A shallow protein surface poses a double problem of recognition: a partner must cover its nonpolar side chains closely while compensating the charged and polar groups that it strips of water. The target here, an HPt domain-containing protein from a Sphingobacteriales bacterium, offers a largely helical site in which leucine, valine, proline and aromatic residues lie among acids and bases.

The target sequence is: MDDTLYAEEVFGNFLKQTEAEIMKLDDLANTGDIHKFRAQLHKIKPTFSLVGLSNLTHESEKLLSICDTSSDFDIILSQYKLWLLLARQWIPFAGEEYQRLQTYNQRQ

The starting design, a minibinder of 90 residues, is: SLESYELYRFPGLADALREAEREYREGGLSEEEALERFRERARAEAEKIIRELEEVLAESDDEDDESVESLRQMYEKLVAFHERRFGDDQ

The two are predicted to dock like this:
């Protein structure tokens, strides 16, 4: 009962912020600041788990590992572009779940 | 399937539900047993996410950052959910 209201708030918060967070990540990737890129990715990674996107959490962990083990920014950037394609495909499912939660909570 | 809609509603539930459904379909568990396994996994997953958020929040020095405040609010919701669902309340 109250769990569905908490979930709606968490999903709403995630969807409100996730585009801005990814834009920050993209800006950092394009400026080549690997340290800040890694920090930003590390910060946003658990938010994907919060909305049930654990596969995106796993892909984020892989990209963080590449940031930690590679000195070649071109490799990091290419792996980020793949990560971004996956994020763009998976994040809309959180939007769908948010709408289902809103509908369910309105009918209560 | 209607149960899955209700069970997908909060953080950490999707993977726990997927595993419980596998055990139900493949392992011969009753629906009640599968739901108990789901609750156990959901508790563990929520605790894992709580620890990860605590690490990220502890590493963040910029307390005026809107992004950090959003993380803190989501963390507080998850902690409240975890205490209601799995905690021994006072």
């Amino acid at each position: 009962m109250d769990d569905t209201l908490y979930a709606e708030e968490v999903f709403g918060n995630f969807l409100k912020q996730t585009e801005a967070e990814i834009m920050k990540l993209d800006d950092l990737a394009n400026t080549g600041d690997i340290h800040k890129f890694r920090a930003q990715l590390h910060k946003i990674k658990p938010t994907f788990s919060l909305v049930g996107l654990s596969n995106l959490t796993h892909e984020s962990e892989k990209l963080l590992s590449i940031c930690d083990t590679s000195s070649d920014f071109d490799i990091i950037l290419s792996q980020y572009k793949l990560w971004l394609l996956l994020a763009r495909q998976w994040i809309p499912f959180a939007g769908e779940e948010y709408q289902r939660l809103q509908t369910y909570n309105q009918r209560q | 399937s209607l149960e899955s809609y209700e069970l997908y509603r909060f953080p950490g539930l999707a993977d726990a539900l997927r595993e419980a459904e596998r055990e139900y379909r493949e392992g011969g568990l009753s629906e009640e047993e599968a739901l108990e396994r789901f609750r156990e996994r959901a508790r563990a997953e929520a605790e894992k996410i709580i620890r990860e958020l605590e690490e990220v929040l502890a590493e963040s020095d910029d307390e005026d950052d809107e992004s950090v405040e959003s993380l803190r609010q989501m963390y507080e919701k998850l902690v409240a959910f975890h205490e209601r669902r799995f905690g021994d309340d006072q």

The binder meets the site with a loop near its N-terminus and with its second and third helices. All structures and effects on binding are computed, not measured. Each variant is made from the best design so far, called the parent.

The binding call for E6K/P11R is a large predicted loss. In the parent, binder E6 hydrogen-bonds to target Y104, and binder P11 rests on target L50. With both replaced by long, positively charged side chains, the binder cannot be placed reliably on the target, so there are no new contacts to interpret. The starting design remains the parent.

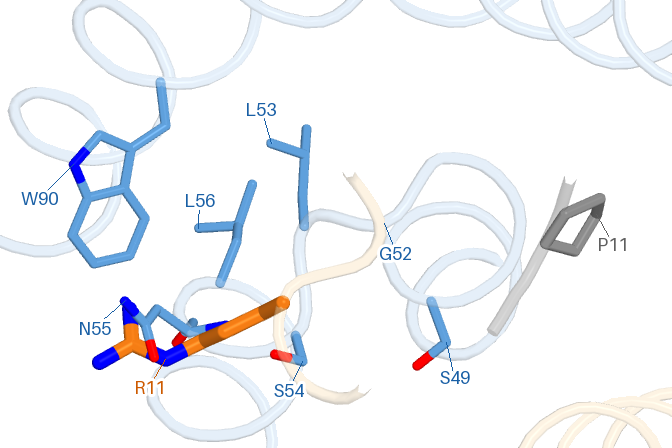
P11R, with the variant laid onto the parent's pose, has its old side chain in gray and its new one in orange, near target residues including S49, G52 and S54 in blue. These views use one predicted model apiece and draw its polar contacts as dashes; the text goes by what most predictions agree on, which may be fewer bonds.

Set against the parent, Y8L/K77L is predicted to bind better. Binder Y8 only grazes target E97, whereas the leucine lies against target D3 and T4. In the third helix, K77L gives up a salt bridge to target E9 but still packs against E9 and V10 and adds Y6. A nonpolar side chain may suit this patch better than a charge, although the effects of the two edits cannot be separated. Both are carried forward.

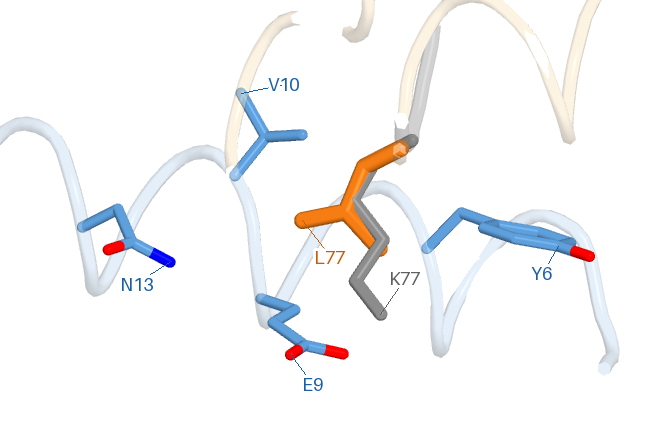
K77L is shown with target Y6, E9, V10 and N13.

On the prediction, L7I/P11A would make binding stronger. The isoleucine keeps the leucine's contact with target Y104, adds T4, and hydrogen-bonds through its backbone to target R100. At binder position 11, packing against target L50 gives way to a hydrogen bond between the two backbones. Alanine has the amide hydrogen that proline lacks, which plausibly helps fasten the loop. This variant becomes the parent.

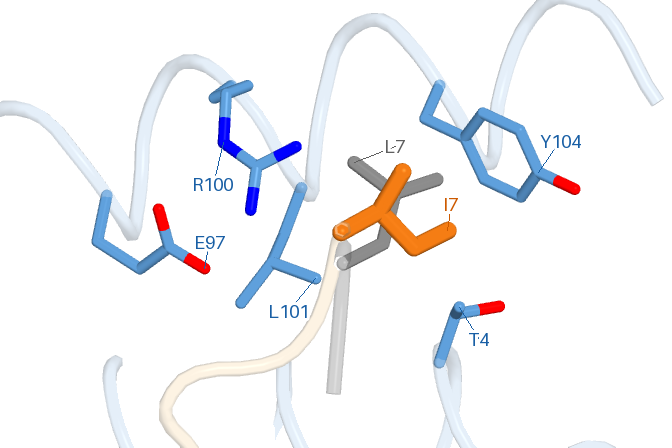
L7I is shown among target T4, E97, R100, L101 and Y104.

For I49F/E55H/S70G/Q73L, the computed call is a loss. Binder F49 covers target S49 and L50 just as isoleucine does, while H55 loses the glutamate's slight contact with target H42. Binder L73 settles against target N13, but G70 retains little of serine's packing on target Q17. Glycine may also destabilize the helix, so the new packing could come at a structural price.

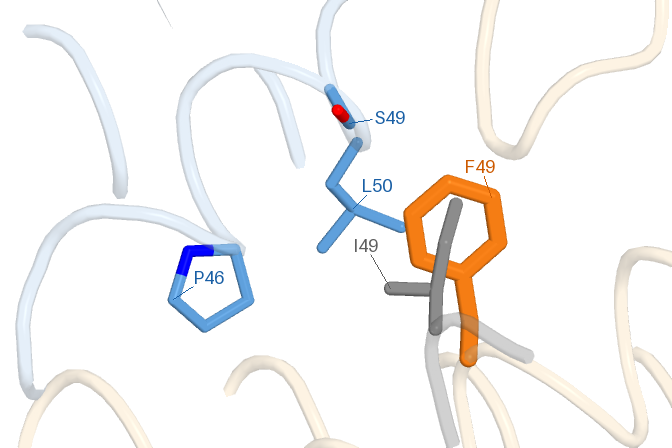
I49F appears beside target P46, S49 and L50.

Compared with the parent, S70M/R85L is modelled as a worse binder. The methionine lies on target N13 and K16 instead of Q17, and the leucine cannot preserve the salt bridge from binder R85 to target D3. Elsewhere, the pairing of binder D64 with target K24 disappears, though binder E52 gains one with target K45. Removing a positive charge from the target's acidic N-terminus is a likely contributor.

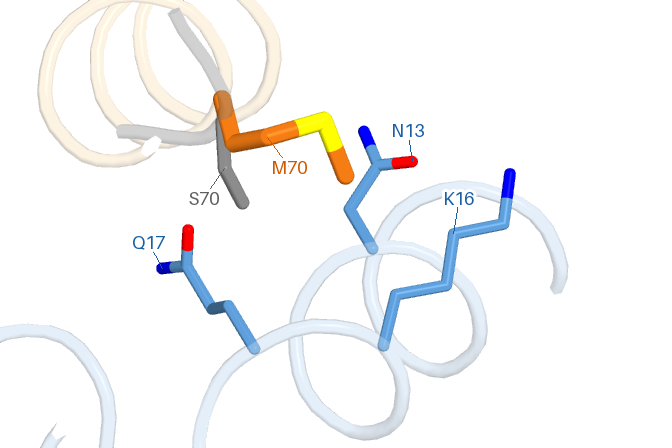
S70M is drawn with target N13, K16 and Q17.

By prediction, E66Q/Q73Y would leave binding about the same. Binder position 66 merely brushes target Q17 as either acid or amide. The tyrosine does more than the glutamine it replaces, hydrogen-bonding to target E9 and packing against N13, but other contacts lapse, including the salt bridge from binder D64 to target K24. Gains and losses may cancel, and the parent is retained.

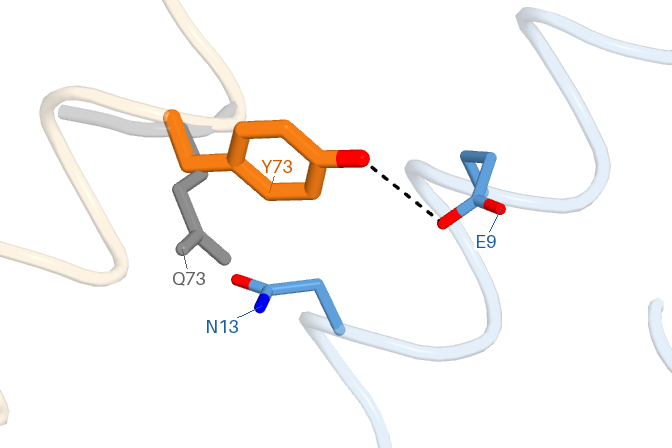
Q73Y is shown next to target E9 and N13.

The binding call for L8Y/A46V/L53F/E63D is a predicted gain. In the second helix, binder L53 reaches only target P46, whereas phenylalanine spans P46, T47 and L50. Binder positions 46 and 63 make no lasting contact before or after, and the restored Y8 trades packing on target T4 for glancing contact with E97 and R100. Binder E6 also gains a salt bridge to target R100. The broad ring on a largely nonpolar patch is the most evident explanation, though it is not tested alone. All four edits pass into the new parent.

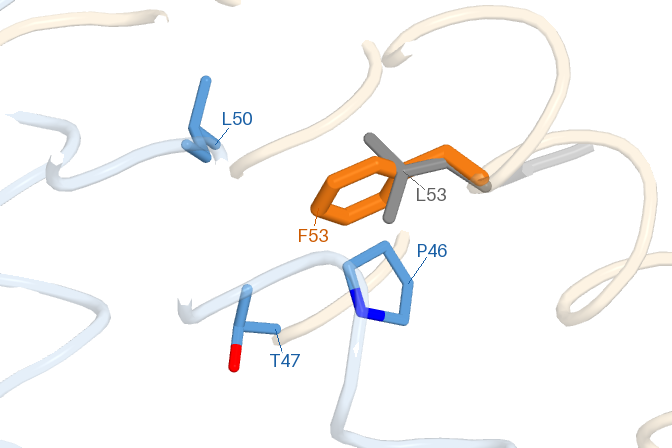
L53F is shown against target P46, T47 and L50.

Relative to this parent, S67Q/S70M is expected to bind worse. Binder S67 hydrogen-bonds to both E21 and K43 of the target; glutamine bonds to E21 and Q40 but only packs against K43. Binder M70 spreads beyond target Q17 to N13 and K16. Wider contact thus brings no net benefit, perhaps because a small hydroxyl fits better between the opposite charges.

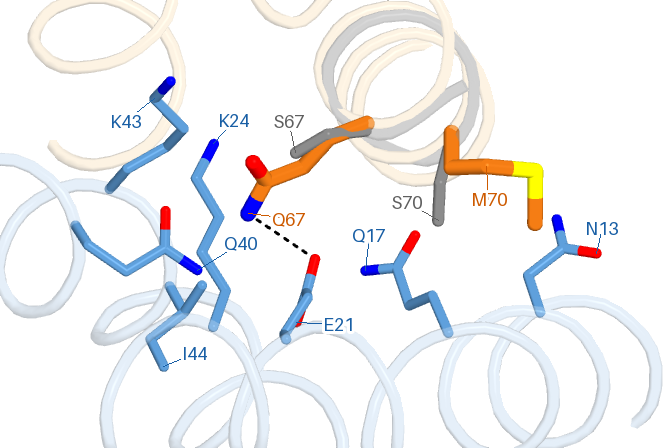
S67Q/S70M appears with target residues including N13, Q17, E21, Q40 and K43.

As modelled, E6F/L77M would weaken binding. The parent's E6 holds target R100 by a salt bridge and a backbone hydrogen bond and leans on target Y104. Phenylalanine abandons these for contact with target D3. Because binder M77 keeps leucine's partners, target E9 and V10, the lost glutamate is the likelier cause.

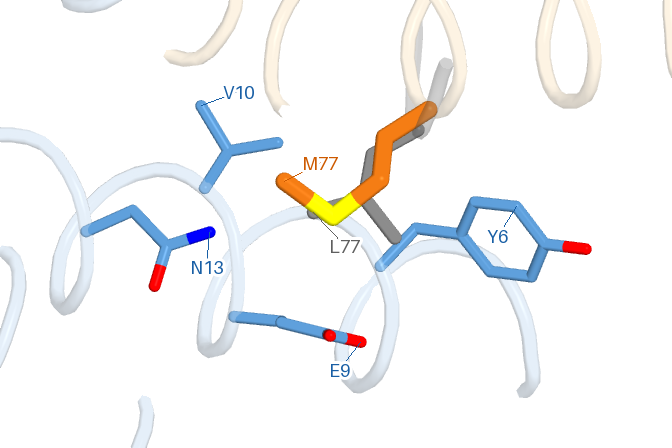
L77M is drawn among target Y6, E9, V10 and N13.

For A11E/F53S, the computed call is a large loss. Binder E11 packs against and hydrogen-bonds to target Y6, but forfeits alanine's backbone bond to target L50. Serine scarcely reaches the patch that binder F53 covers. The backbone bond from binder R9 to target G52 also goes, suggesting that both the loop and the second helix lose their hold.

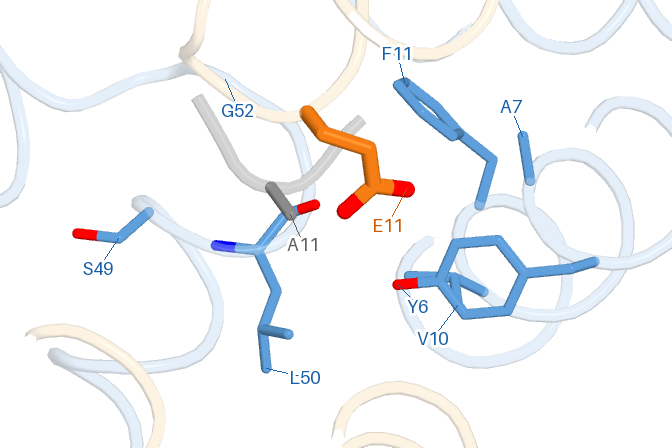
A11E is shown with target residues including Y6, F11, L50 and G52.

Against the parent, F10Y/E66V is predicted to fare worse. Tyrosine touches the same target residues as binder F10, namely A7, V10, F11 and L50, and binder position 66 still only skims target Q17. The salt bridge from binder E6 to target R100 is lost, but the contacts at the edited positions do not explain the result. One possibility is the cost of placing a hydroxyl in nonpolar surroundings.

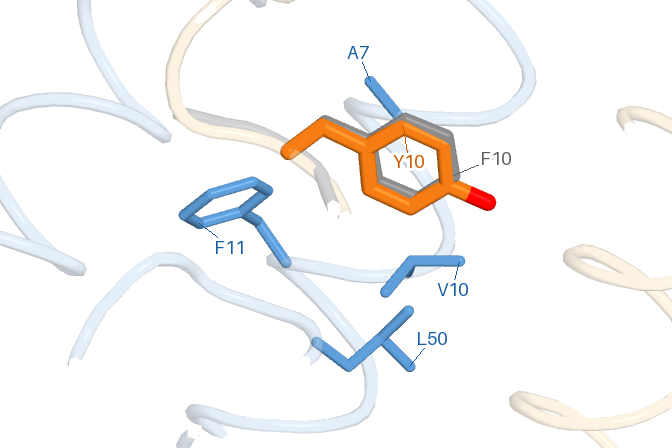
F10Y appears among target A7, V10, F11 and L50.

On the prediction, F10A/F81I would make binding much weaker. Alanine retains target A7 and F11 but falls short of V10 and L50. In the third helix, isoleucine keeps the contact of binder F81 with target Y6 and loses that with D3. Binder E6 also loses its salt bridge to target R100 and its packing on Y104. Removing both rings probably leaves the interface poorly filled.

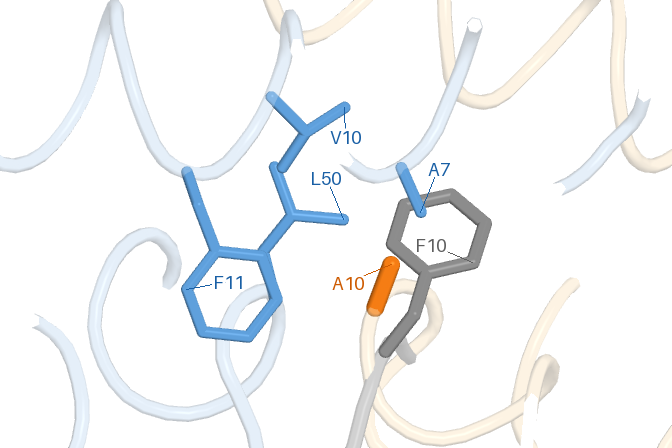
F10A is shown with target A7, V10, F11 and L50.

The call on F10I/F53I is a large loss of predicted affinity. Binder I10 misses target V10 and L50, and binder I53 reaches only target P46, so neither position now covers L50. The binder loop also loses its backbone bond to target G52 and its salt bridge to target R100. Since isoleucine is strongly hydrophobic, the deficit seems to be one of reach and shape.

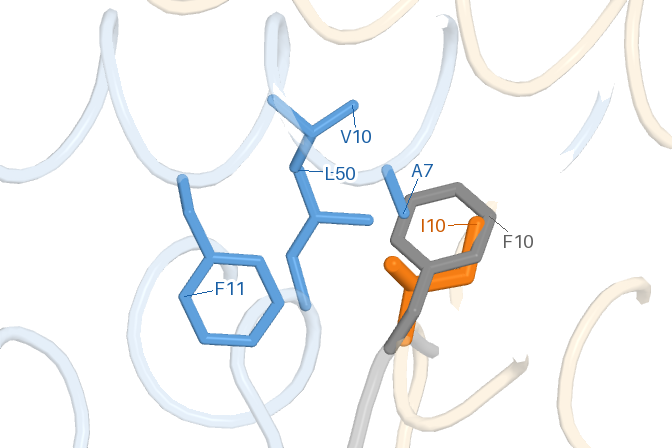
F10I is drawn beside target A7, V10, F11 and L50.

Set beside the parent, I7F/F53V is computed to bind worse. The parent's I7 lies against target D3, T4 and A7, whereas phenylalanine turns to target Y104. Valine at binder position 53 holds target P46 but releases T47 and L50, and binder F10 loses L50 as well. This is consistent with a need to cover that leucine, although the altered loop may share the blame.

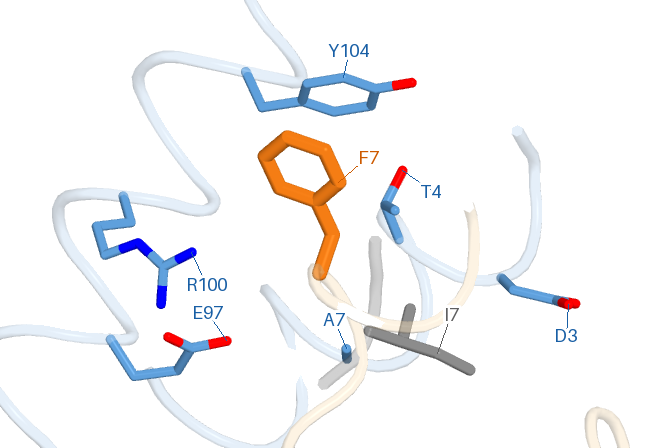
I7F is shown with target D3, T4, A7, E97, R100 and Y104.

By prediction, F10L/E55K/D64L/F81V would weaken binding greatly. Binder L10 preserves the ring's partners, though not necessarily its fit, and K55 loses a marginal contact with target H42. D64L removes the salt bridge to target K24, while F81V keeps target Y6 but loses D3. Binder R9 gains a salt bridge to target E97 as binder E6 loses its own to R100. The damage may be spread over several sites.

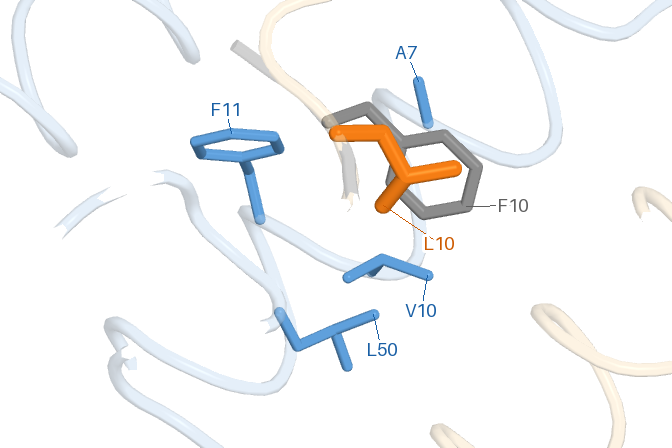
F10L appears against target A7, V10, F11 and L50.

For S67L/F81M, the modelled call is a large loss. Leucine packs against target E21, K43 and I44 but cannot supply serine's hydrogen bonds, so it may shield charges from water without compensating them. Methionine, like isoleucine and valine at binder position 81, keeps target Y6 and loses D3. Binder R84 also slips off target Y6.

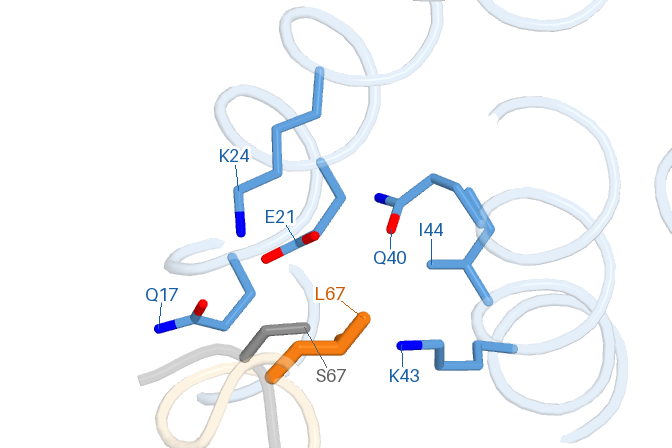
S67L is shown among target Q17, E21, K24, Q40, K43 and I44.

Compared with the parent, R9W/F53G is expected to bind far worse. Binder R9 packs against target E97 and bonds backbone to backbone with target G52; tryptophan makes only faint contact with target A7, F11, L50 and V51. Glycine leaves binder position 53 without a stable contact and may loosen its helix. New packing of binder Y75 on target L50 evidently does not compensate.

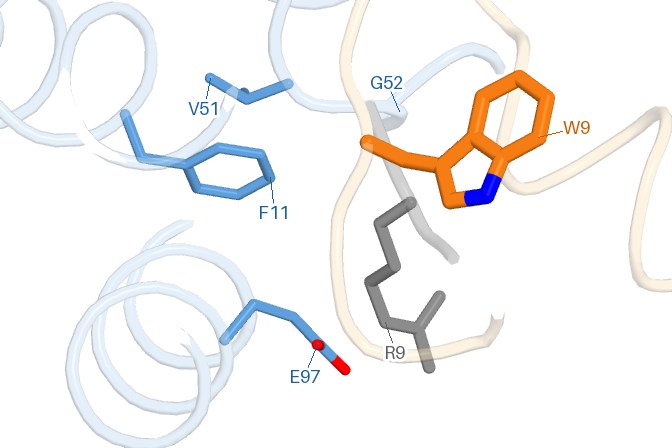
R9W is drawn with target F11, V51, G52 and E97.

On the prediction, F53Y/R84Y would make binding weaker. Binder Y53 still covers target P46, T47 and L50. Binder Y84 packs against target M1, D2 and Y6, but lacks arginine's salt bridges to D2 and D3 and its hydrogen bond to the M1 backbone. The lost charge is the more visible cause, though a penalty for the hydroxyl at position 53 cannot be excluded.

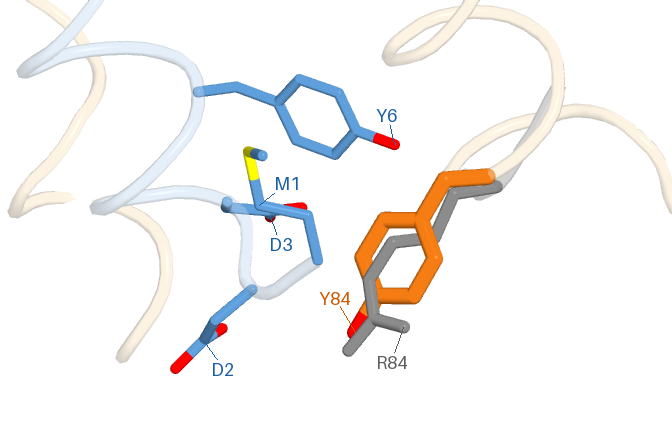
R84Y is shown beside target M1, D2, D3 and Y6.

The best design overall is the parent produced by L8Y/A46V/L53F/E63D. Since position 8 has returned to tyrosine, it differs from the start by L7I/P11A/A46V/L53F/E63D/K77L. Its interface is modelled with confidence, and it is predicted to bind far better than the starting design.

Its sequence is: SLESYEIYRFAGLADALREAEREYREGGLSEEEALERFRERARAEVEKIIREFEEVLAESDDDDDESVESLRQMYELLVAFHERRFGDDQ

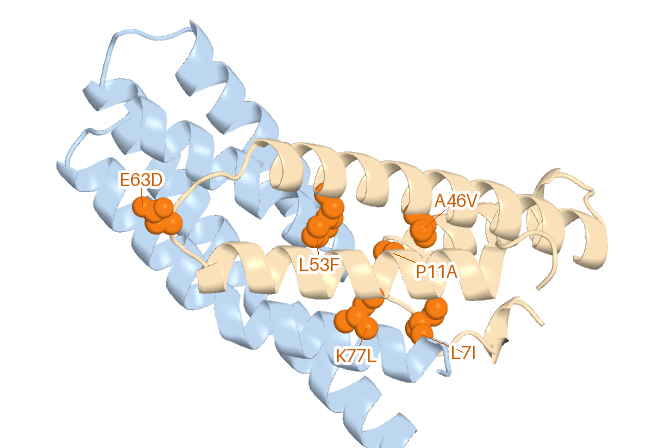
The whole final complex has the target in pale blue and the binder in pale orange, with side chains that differ from the start as orange spheres.

The predictions favor a binder that closes around target L50 with phenylalanines at positions 10 and 53, the first also covering target A7, V10 and F11, the second P46 and T47. Binder I49, M74 and L78 complete this nonpolar center, with L77 against target E9 and V10 and F81 against target D3 and Y6. In the binder loop, they favor isoleucine at 7, alanine at 11, and a backbone able to hydrogen-bond to target L50 and G52. The rim calls for matched polar groups on the binder: acids at 6 and 64 for target R100 and K24, a small hydroxyl at 67 for target E21 and K43, and arginines at 84 and 85 for the target's acidic N-terminus.

Because the edits come in groups, each preference is an inference. Taken together, the predictions advise against replacing the binder's phenylalanines at 10, 53 and 81 with smaller or aliphatic residues, and offer no support for tyrosine at 10 or 53. They also disfavor removing paired charges, enlarging S67, or putting glycine or methionine at position 70. Added contact is expected to help most when it fills the nonpolar center and leaves the surrounding hydrogen bonds and salt bridges intact.